Biochemist: This site on a SpoVT-AbrB domain-containing protein from Actinomycetes poses a mixed chemical problem: a glycine-rich stretch of strand, with few side chains to grip, lies beside charged and aromatic residues. The binder is an antibody Fv.

The target: MSDRQDDGIVRHGDWIGIGNEFTGVRLRKVFTPQGERLEIEVPKRGYRILLDAMQLEIVAAQDPERFSELFAVQFGSDEEDGN

The starting Fv: VH: EVQLVESGGGLVQPGGSLRLSCAASGLTSTVYTESWVRQAPGKGLEWVSVFALGNRTANADSVKGRFTISRDNSKNTLYLQMNSLRAEDTAVYYCARDDLLTAEVVWGQGTTVTVSS VL: DIQMTQSPSSLSASVGDRVTITCRASQSKNITVNWYQQKPGKAPKLLIYATSSLQSGVPSRFSGSGSGTDFTLTISSLQPEDFAIYYCQEDRLGSLTTTFGPGTKVDIK

Backbone model:
């Protein structure tokens, strides 16, 4: 697959895939004129982001519960009645 | 190139059993799902069952308790064990493989199951 | 479970026409939609994934859009090879299950 991303990527490493029963995420190191980034993509859902080292430090500083909260807000709207 | 070939379809009486196979070749993905999707004559597509990472499975309500999906990783073959077959199970059965890292989907050409007295 | 409906159930169109097919989900659960084309006696062919992403090798006259519960497949200029049945399929994180819409038949006028 040709990589035609227009975010200024001048070269990149290979994709690393991480998955579970629900999703597959791929990530790779990329090089832009402004520095190194981590590209994270979820092709099945069309999500994509480039994070720099400062943003990655912020990610590493999070408590895992923070991501569970985000998941619940974004995907956890169940129609459970009170019964 | 990934290719899927279904087999095991045929004519069976109500209450009978069949086991469908989906043999895969050319596999390179490590993160995927594999599914059975059926289509009754003149009708639309109906998802039937899925096999996912961690040996996780799910079945459509219409076949729950009667159909079991499984995989033999050494043969790269997906199976659908169909028990207690009913007339409404008559359909072409497709297997499909979804690459979760690229969003590519491959389908087999289908195998026909006919449930009739 | 999410139910999917499609409109119209069938349509007749001429080569060159703009065709719009809609798909509606019964619940807003942050879903994306895939679109498939199927011709008689053939397996379905993926056209659009993730609501709006064009699958490799699919002509650019096909496009997808939508969010929430309402999703659209558009064929900007219908070609002779586009006469087929089109199905939407919902997909969402946190579920192993999926639902296809009932299909929209596109016939030659």
């Amino acid at each position: 697959m040709s990589d035609r991303q227009d975010d200024g990527i001048v070269r990149h490493g290979d994709w690393i895939g991480i998955g579970n029963e629900f999703t597959g995420v791929r990530l790779r190191k990329v090089f832009t004129p402004q520095g190194e980034r981590l590209e994270i993509e979820v092709p099945k859902r069309g999500y994509r982001i480039l994070l720099d080292a400062m943003q990655l430090e912020i990610v590493a500083a999070q408590d895992p519960e923070r991501f569970s909260e985000l998941f619940a807000v974004q995907f956890g709207s169940d129609e459970e009645d009170g019964n | 190139e990934v290719q899927l070939v279904e087999s095991g379809g045929g004519l069976v009486q109500p209450g009978g059993s069949l086991r469908l196979s989906c043999a895969a070749s050319g596999l390179t993905s490590t993160v995927y799902t594999e599914s059975w999707v059926r289509q009754a004559p003149g009708k639309g597509l109906e998802w039937v069952s899925v096999f996912a990472l961690g040996n996780r499975t799910a079945n459509a309500d219409s076949v729950k308790g009667r159909f079991t999906i499984s995989r033999d990783n050494s043969k790269n073959t997906l199976y659908l064990q169909m028990n207690s077959l009913r007339a409404e199970d008559t359909a072409v059965y497709y297997c499909a493989r979804d690459d979760l890292l690229t969003a590519e989907v491959v389908w087999g050409q289908g195998t026909t199951v006919t449930v009739s007295s | 479970d999410i139910q999917m409906t499609q409109s119209p159930s069938s349509l007749s169109a001429s080569v060159g026409d703009r065709v719009t097919i809609t798909c509606r989900a019964s619940q807003s659960k942050n879903i994306t939609v895939n679109w498939y084309q199927q011709k008689p006696g053939k397996a379905p062919k993926l056209l659009i994934y993730a609501t709006s992403s064009l699958q490799s090798g699919v002509p650019s006259r096909f496009s997808g859009s939508g969010s929430g519960t309402d999703f659209t497949l558009t064929i900007s200029s219908l070609q002779p090879e586009d006469f087929a049945i089109y199905y939407c399929q919902e997909d969402r994180l946190g579920s192993l299950t999926t639902t296809f819409g009932p299909g929209t038949k596109v016939d030659i006028k």

Structural biologist: All the structures and binding effects here are computed, not measured. Numbering is sequential along each chain. Antibody residues carry VH or VL, and the rest are the target's. Each step mutates the parent sequence, meaning the best design so far.

Biochemist: What does K to F at position 29 of VL do?

Structural biologist: The predicted effect is neutral. VL K29 forms a salt bridge with D78, while phenylalanine finds no lasting partner, so that bridge seems dispensable. The parent sequence stays.

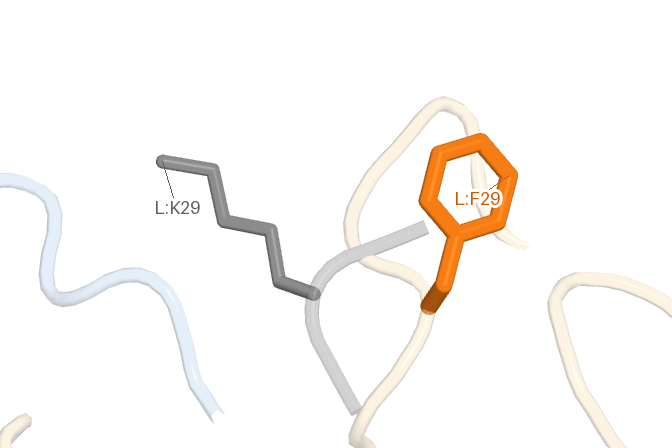
VL K to F at position 29, with the old binder overlaid on the new pose, the old side chain gray and the new orange; target residues, blue in other close-ups, are too distant to appear. Here and below, any dashes link polar atoms that lie close in one sampled model; the description keeps to bonds found in a majority of the models.

Biochemist: And L to I at position 100 of VH?

Structural biologist: It is predicted to bind worse. Leucine in this CDR-H3 position rests against T23 and K44. Isoleucine keeps both and adds G24, so lost contacts aren't the explanation. Its branching near the backbone may fit less comfortably.

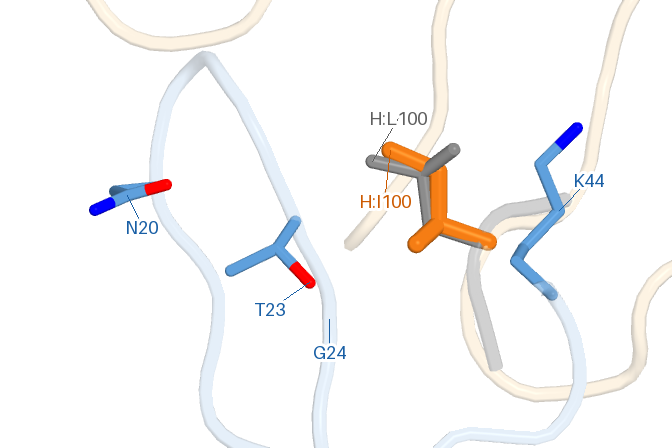
VH L to I at position 100, with target N20, T23, G24 and K44.

Biochemist: What about K to I at position 29 of VL?

Structural biologist: Predicted binding is about the same. The D78 salt bridge gives way to a glancing contact with F75. VL T32 and VL D91 gain hydrogen bonds to R45, without a net benefit.

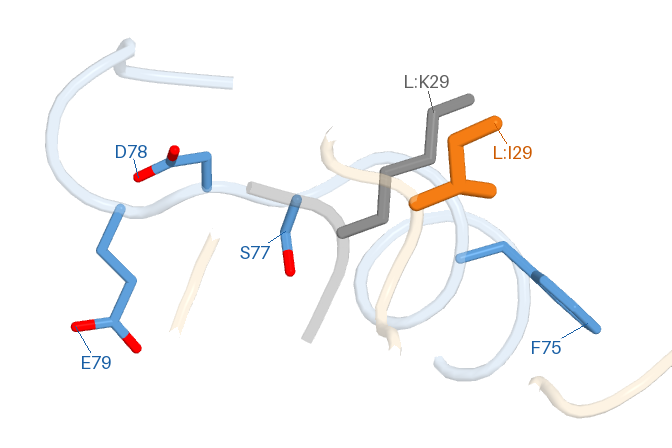
VL K to I at position 29, with target F75, S77, D78 and E79.

Biochemist: How does L to E at position 93 of VL fare?

Structural biologist: It is predicted to bind better, and joins the parent sequence. The CDR-L3 leucine lies against F22, T23, F71 and F75; glutamate keeps only F71 and F75. VL D91 gains a backbone hydrogen bond to R45, and VL N30 moves its hydrogen bond from the backbone of Q74 to that of F75. An acid may suit the nearby positive charge of R45, though this one forms no salt bridge in this pose.

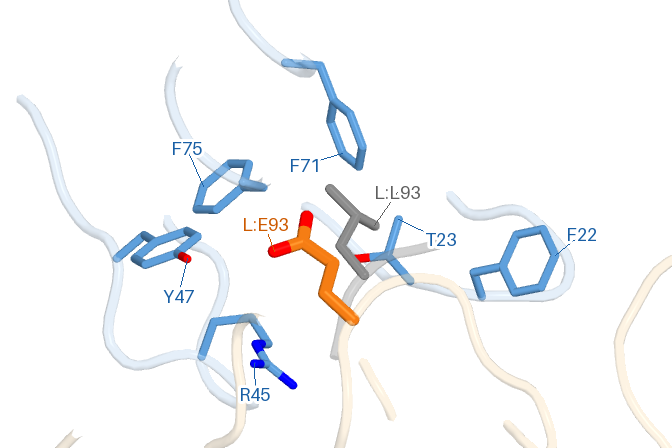
VL L to E at position 93, with target F22, T23, R45, Y47, F71 and F75.

Biochemist: Take L to V at position 101 of VH.

Structural biologist: The predicted effect is strongly negative. Leucine reaches from CDR-H3 across G17, G24 and V25. Valine keeps the backbone hydrogen bond to R26 and leans on that residue, but loses the original packing. It is probably too short to cover the surface the glycines leave open.

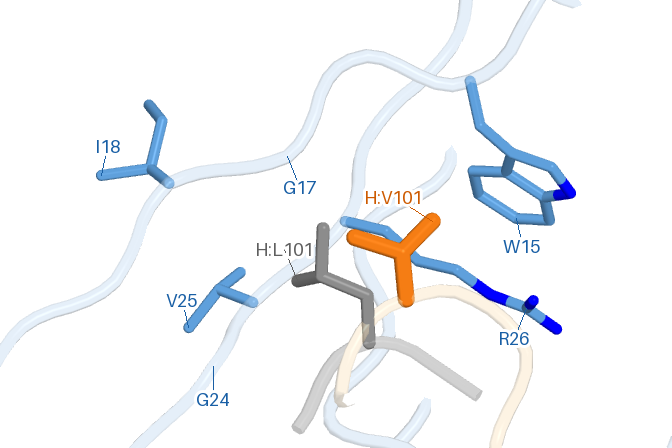
VH L to V at position 101, with target G17, G24, V25 and R26.

Biochemist: And L to F at that same position, VH 101?

Structural biologist: That too is predicted to bind much worse. Phenylalanine retains leucine's contacts and adds I18, while VH L53 loses touch with G19. Reach alone seems insufficient, and the rigid ring may disturb the neighbouring fit. Leucine stays.

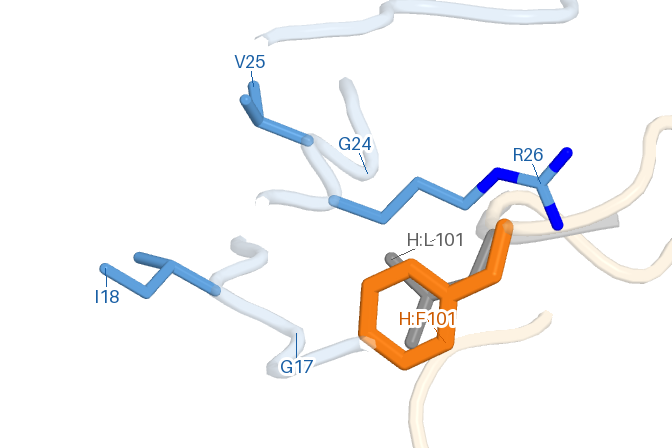
VH L to F at position 101, with target G17, I18, G24, V25 and R26.

Biochemist: What happens with L to D at position 100 of VH?

Structural biologist: Predicted binding is far worse. Aspartate makes a salt bridge with K44 but gives up leucine's packing on T23 and K44. In CDR-H2, VH R56 loses its salt bridge to E21, and VH A52 and VH L53 lose packing. A charge pair apparently cannot replace a well-fitted nonpolar side chain here.

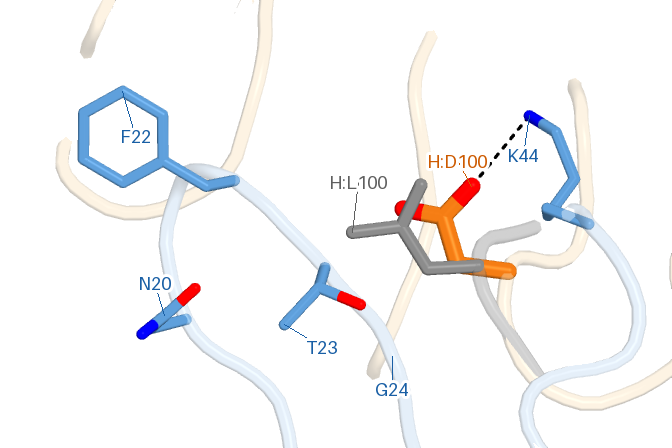
VH L to D at position 100, with target N20, F22, T23, G24 and K44.

Biochemist: With VL E93 in place, what does K to I at position 29 of VL do?

Structural biologist: Again the predicted effect is neutral. In this parent sequence the lysine pairs with E79, and isoleucine makes no stable contact. Salt bridges to the target's acidic tail seem to add little, perhaps because they are exposed to water.

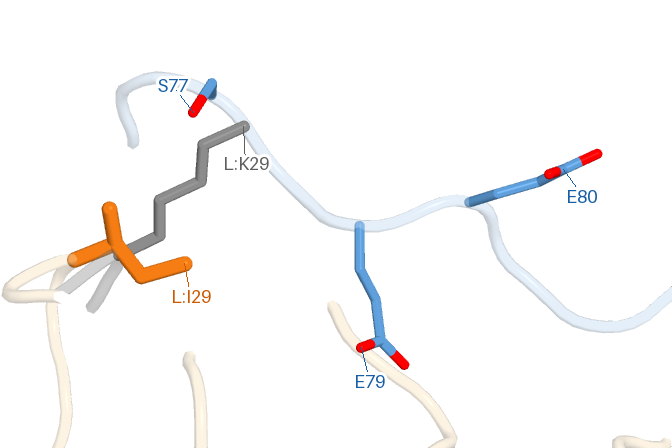
VL K to I at position 29, with target S77, E79 and E80.

Biochemist: Next door, N to G at position 30 of VL?

Structural biologist: Predicted binding hardly moves. Asparagine hydrogen-bonds with R45 and the F75 backbone and rests on F75, whereas glycine only grazes both. VL K29 picks up contacts with V73 and F75, which may compensate. The mutation isn't kept.

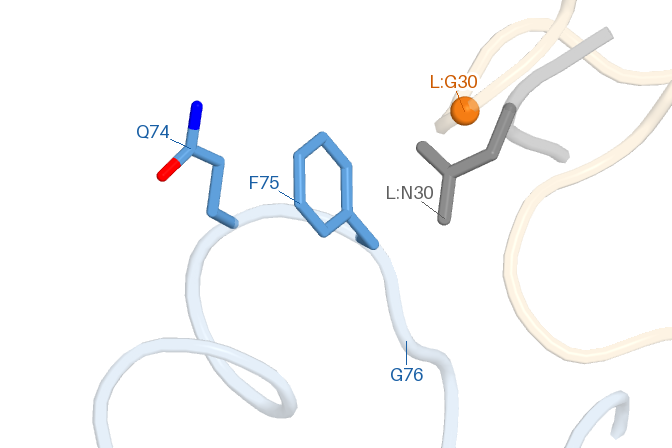
VL N to G at position 30, with target Q74, F75 and G76.

Biochemist: In CDR-H1, what about V to H at position 31 of VH?

Structural biologist: It is predicted to bind about as well. Valine sits on G19 and histidine on G17 and I18. VH L100 shifts from T23 and K44 to G24, and VH D98 stops packing against K44. It looks like an even trade, and valine stays.

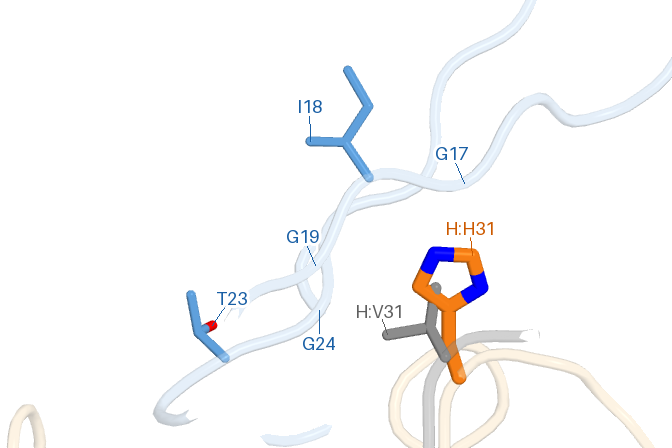
VH V to H at position 31, with target G17, I18, G19, T23 and G24.

Biochemist: And A to H at position 52 of VH?

Structural biologist: This step has a large negative predicted effect. Alanine fits against E21. Histidine also touches E21 and hydrogen-bonds to its backbone, but the pose shifts, and E21 loses its salt bridge with VH R56 and its contact with VL L96. I infer that there is little room here.

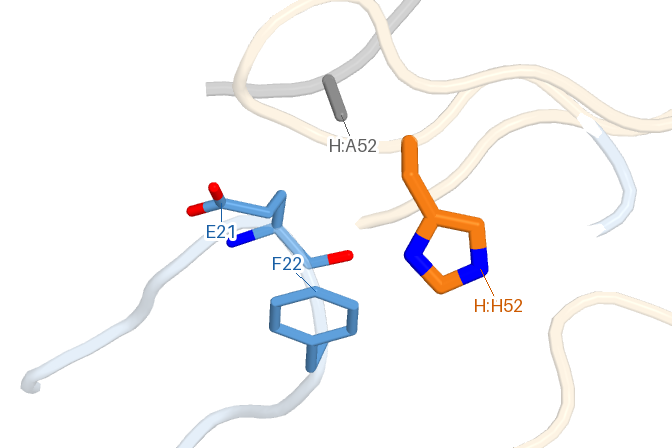
VH A to H at position 52, with target E21 and F22.

Biochemist: What of Y to V at position 49 of VL, in the framework?

Structural biologist: No real change in binding is predicted. Tyrosine lies against P43, while valine merely brushes K44. The ring's contact with proline appears to matter little, though tyrosine remains in the parent sequence.

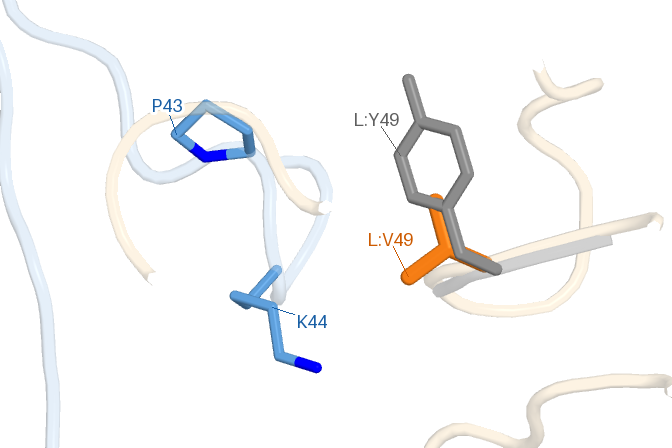
VL Y to V at position 49, with target P43 and K44.

Biochemist: How about D to Q at position 91 of VL?

Structural biologist: The predicted effect is neutral, so aspartate stays. In the parent sequence it forms salt bridges with K44 and R45. Glutamine hydrogen-bonds to K44 and keeps the backbone bond to R45, while VL N30 gains a hydrogen bond to R45. Neutral polar contacts seem able to stand in for the charge.

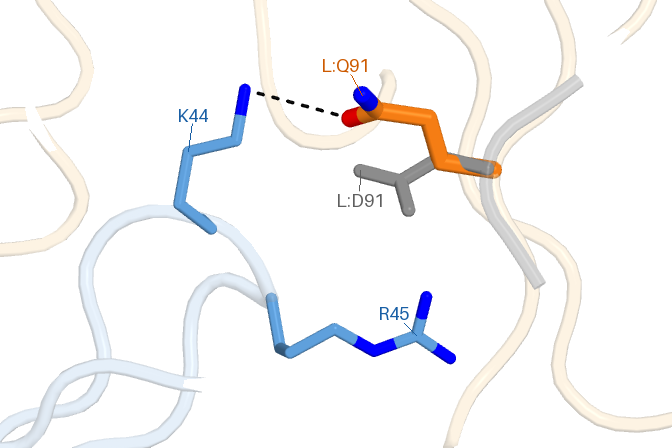
VL D to Q at position 91, with target K44 and R45.

Biochemist: And I to Y at position 31 of VL?

Structural biologist: Predicted binding is level, and isoleucine stays. Either side chain only skims R45, which probably explains the tolerance, although some neighbouring hydrogen bonds rearrange.

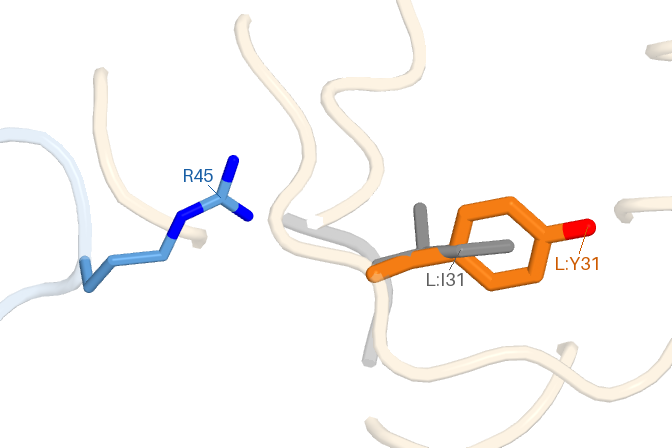
VL I to Y at position 31, with target R45.

Biochemist: What does T to V at position 32 of VL do?

Structural biologist: The predicted effect is positive, and the mutation is kept. Both residues press against R45 from CDR-L1. Valine replaces a hydroxyl with a methyl, which may better suit the hydrocarbon part of arginine. VH L53 loses its G19 contact, while VL E93 gains packing on R45 and a hydrogen bond to Y47. Those gains also appear in neutral and negative steps, so they can't explain this result alone.

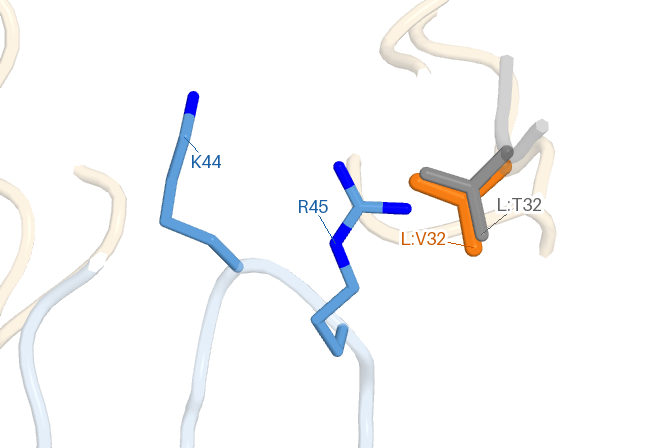
VL T to V at position 32, with target K44 and R45.

Biochemist: Which design comes out best overall?

Structural biologist: The one with L to E at position 93 and T to V at position 32, both in VL. It is predicted to bind better than the start, with a confidently modelled interface in which VL E93 also forms a salt bridge with R45.

The final Fv: VH: EVQLVESGGGLVQPGGSLRLSCAASGLTSTVYTESWVRQAPGKGLEWVSVFALGNRTANADSVKGRFTISRDNSKNTLYLQMNSLRAEDTAVYYCARDDLLTAEVVWGQGTTVTVSS VL: DIQMTQSPSSLSASVGDRVTITCRASQSKNIVVNWYQQKPGKAPKLLIYATSSLQSGVPSRFSGSGSGTDFTLTISSLQPEDFAIYYCQEDREGSLTTTFGPGTKVDIK

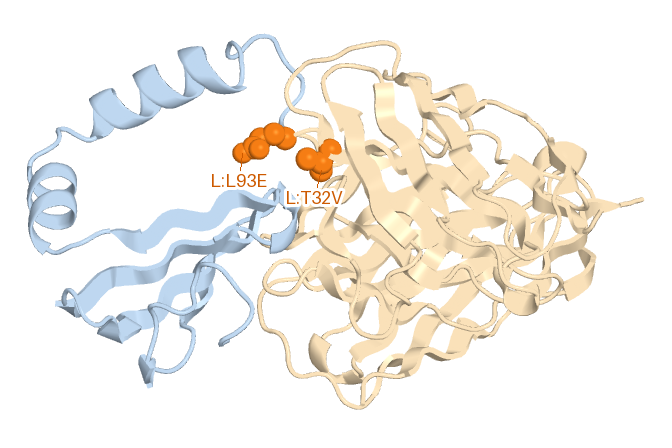
The whole final complex, target pale blue and binder pale orange, with the mutated VL V32 and VL E93 side chains as orange spheres.

Biochemist: So what does this target want from a binder?

Structural biologist: The predictions favor leucine at VH 101 over G17, G24 and V25, and leucine at VH 100 against T23 and K44. Beside E21 they favor a small residue at VH 52, with the VH R56 salt bridge intact. Around R45 they favor nonpolar valine at VL 32 and glutamate at VL 93, with either aspartate or glutamine at VL 91. VL 29, 30, 31 and 49 and VH 31 tolerate the mutations tried, without gain. The changes to avoid, by these predictions, are bulk at VH 52, a shorter or aromatic side chain at VH 101, and an acid or branching near the backbone at VH 100.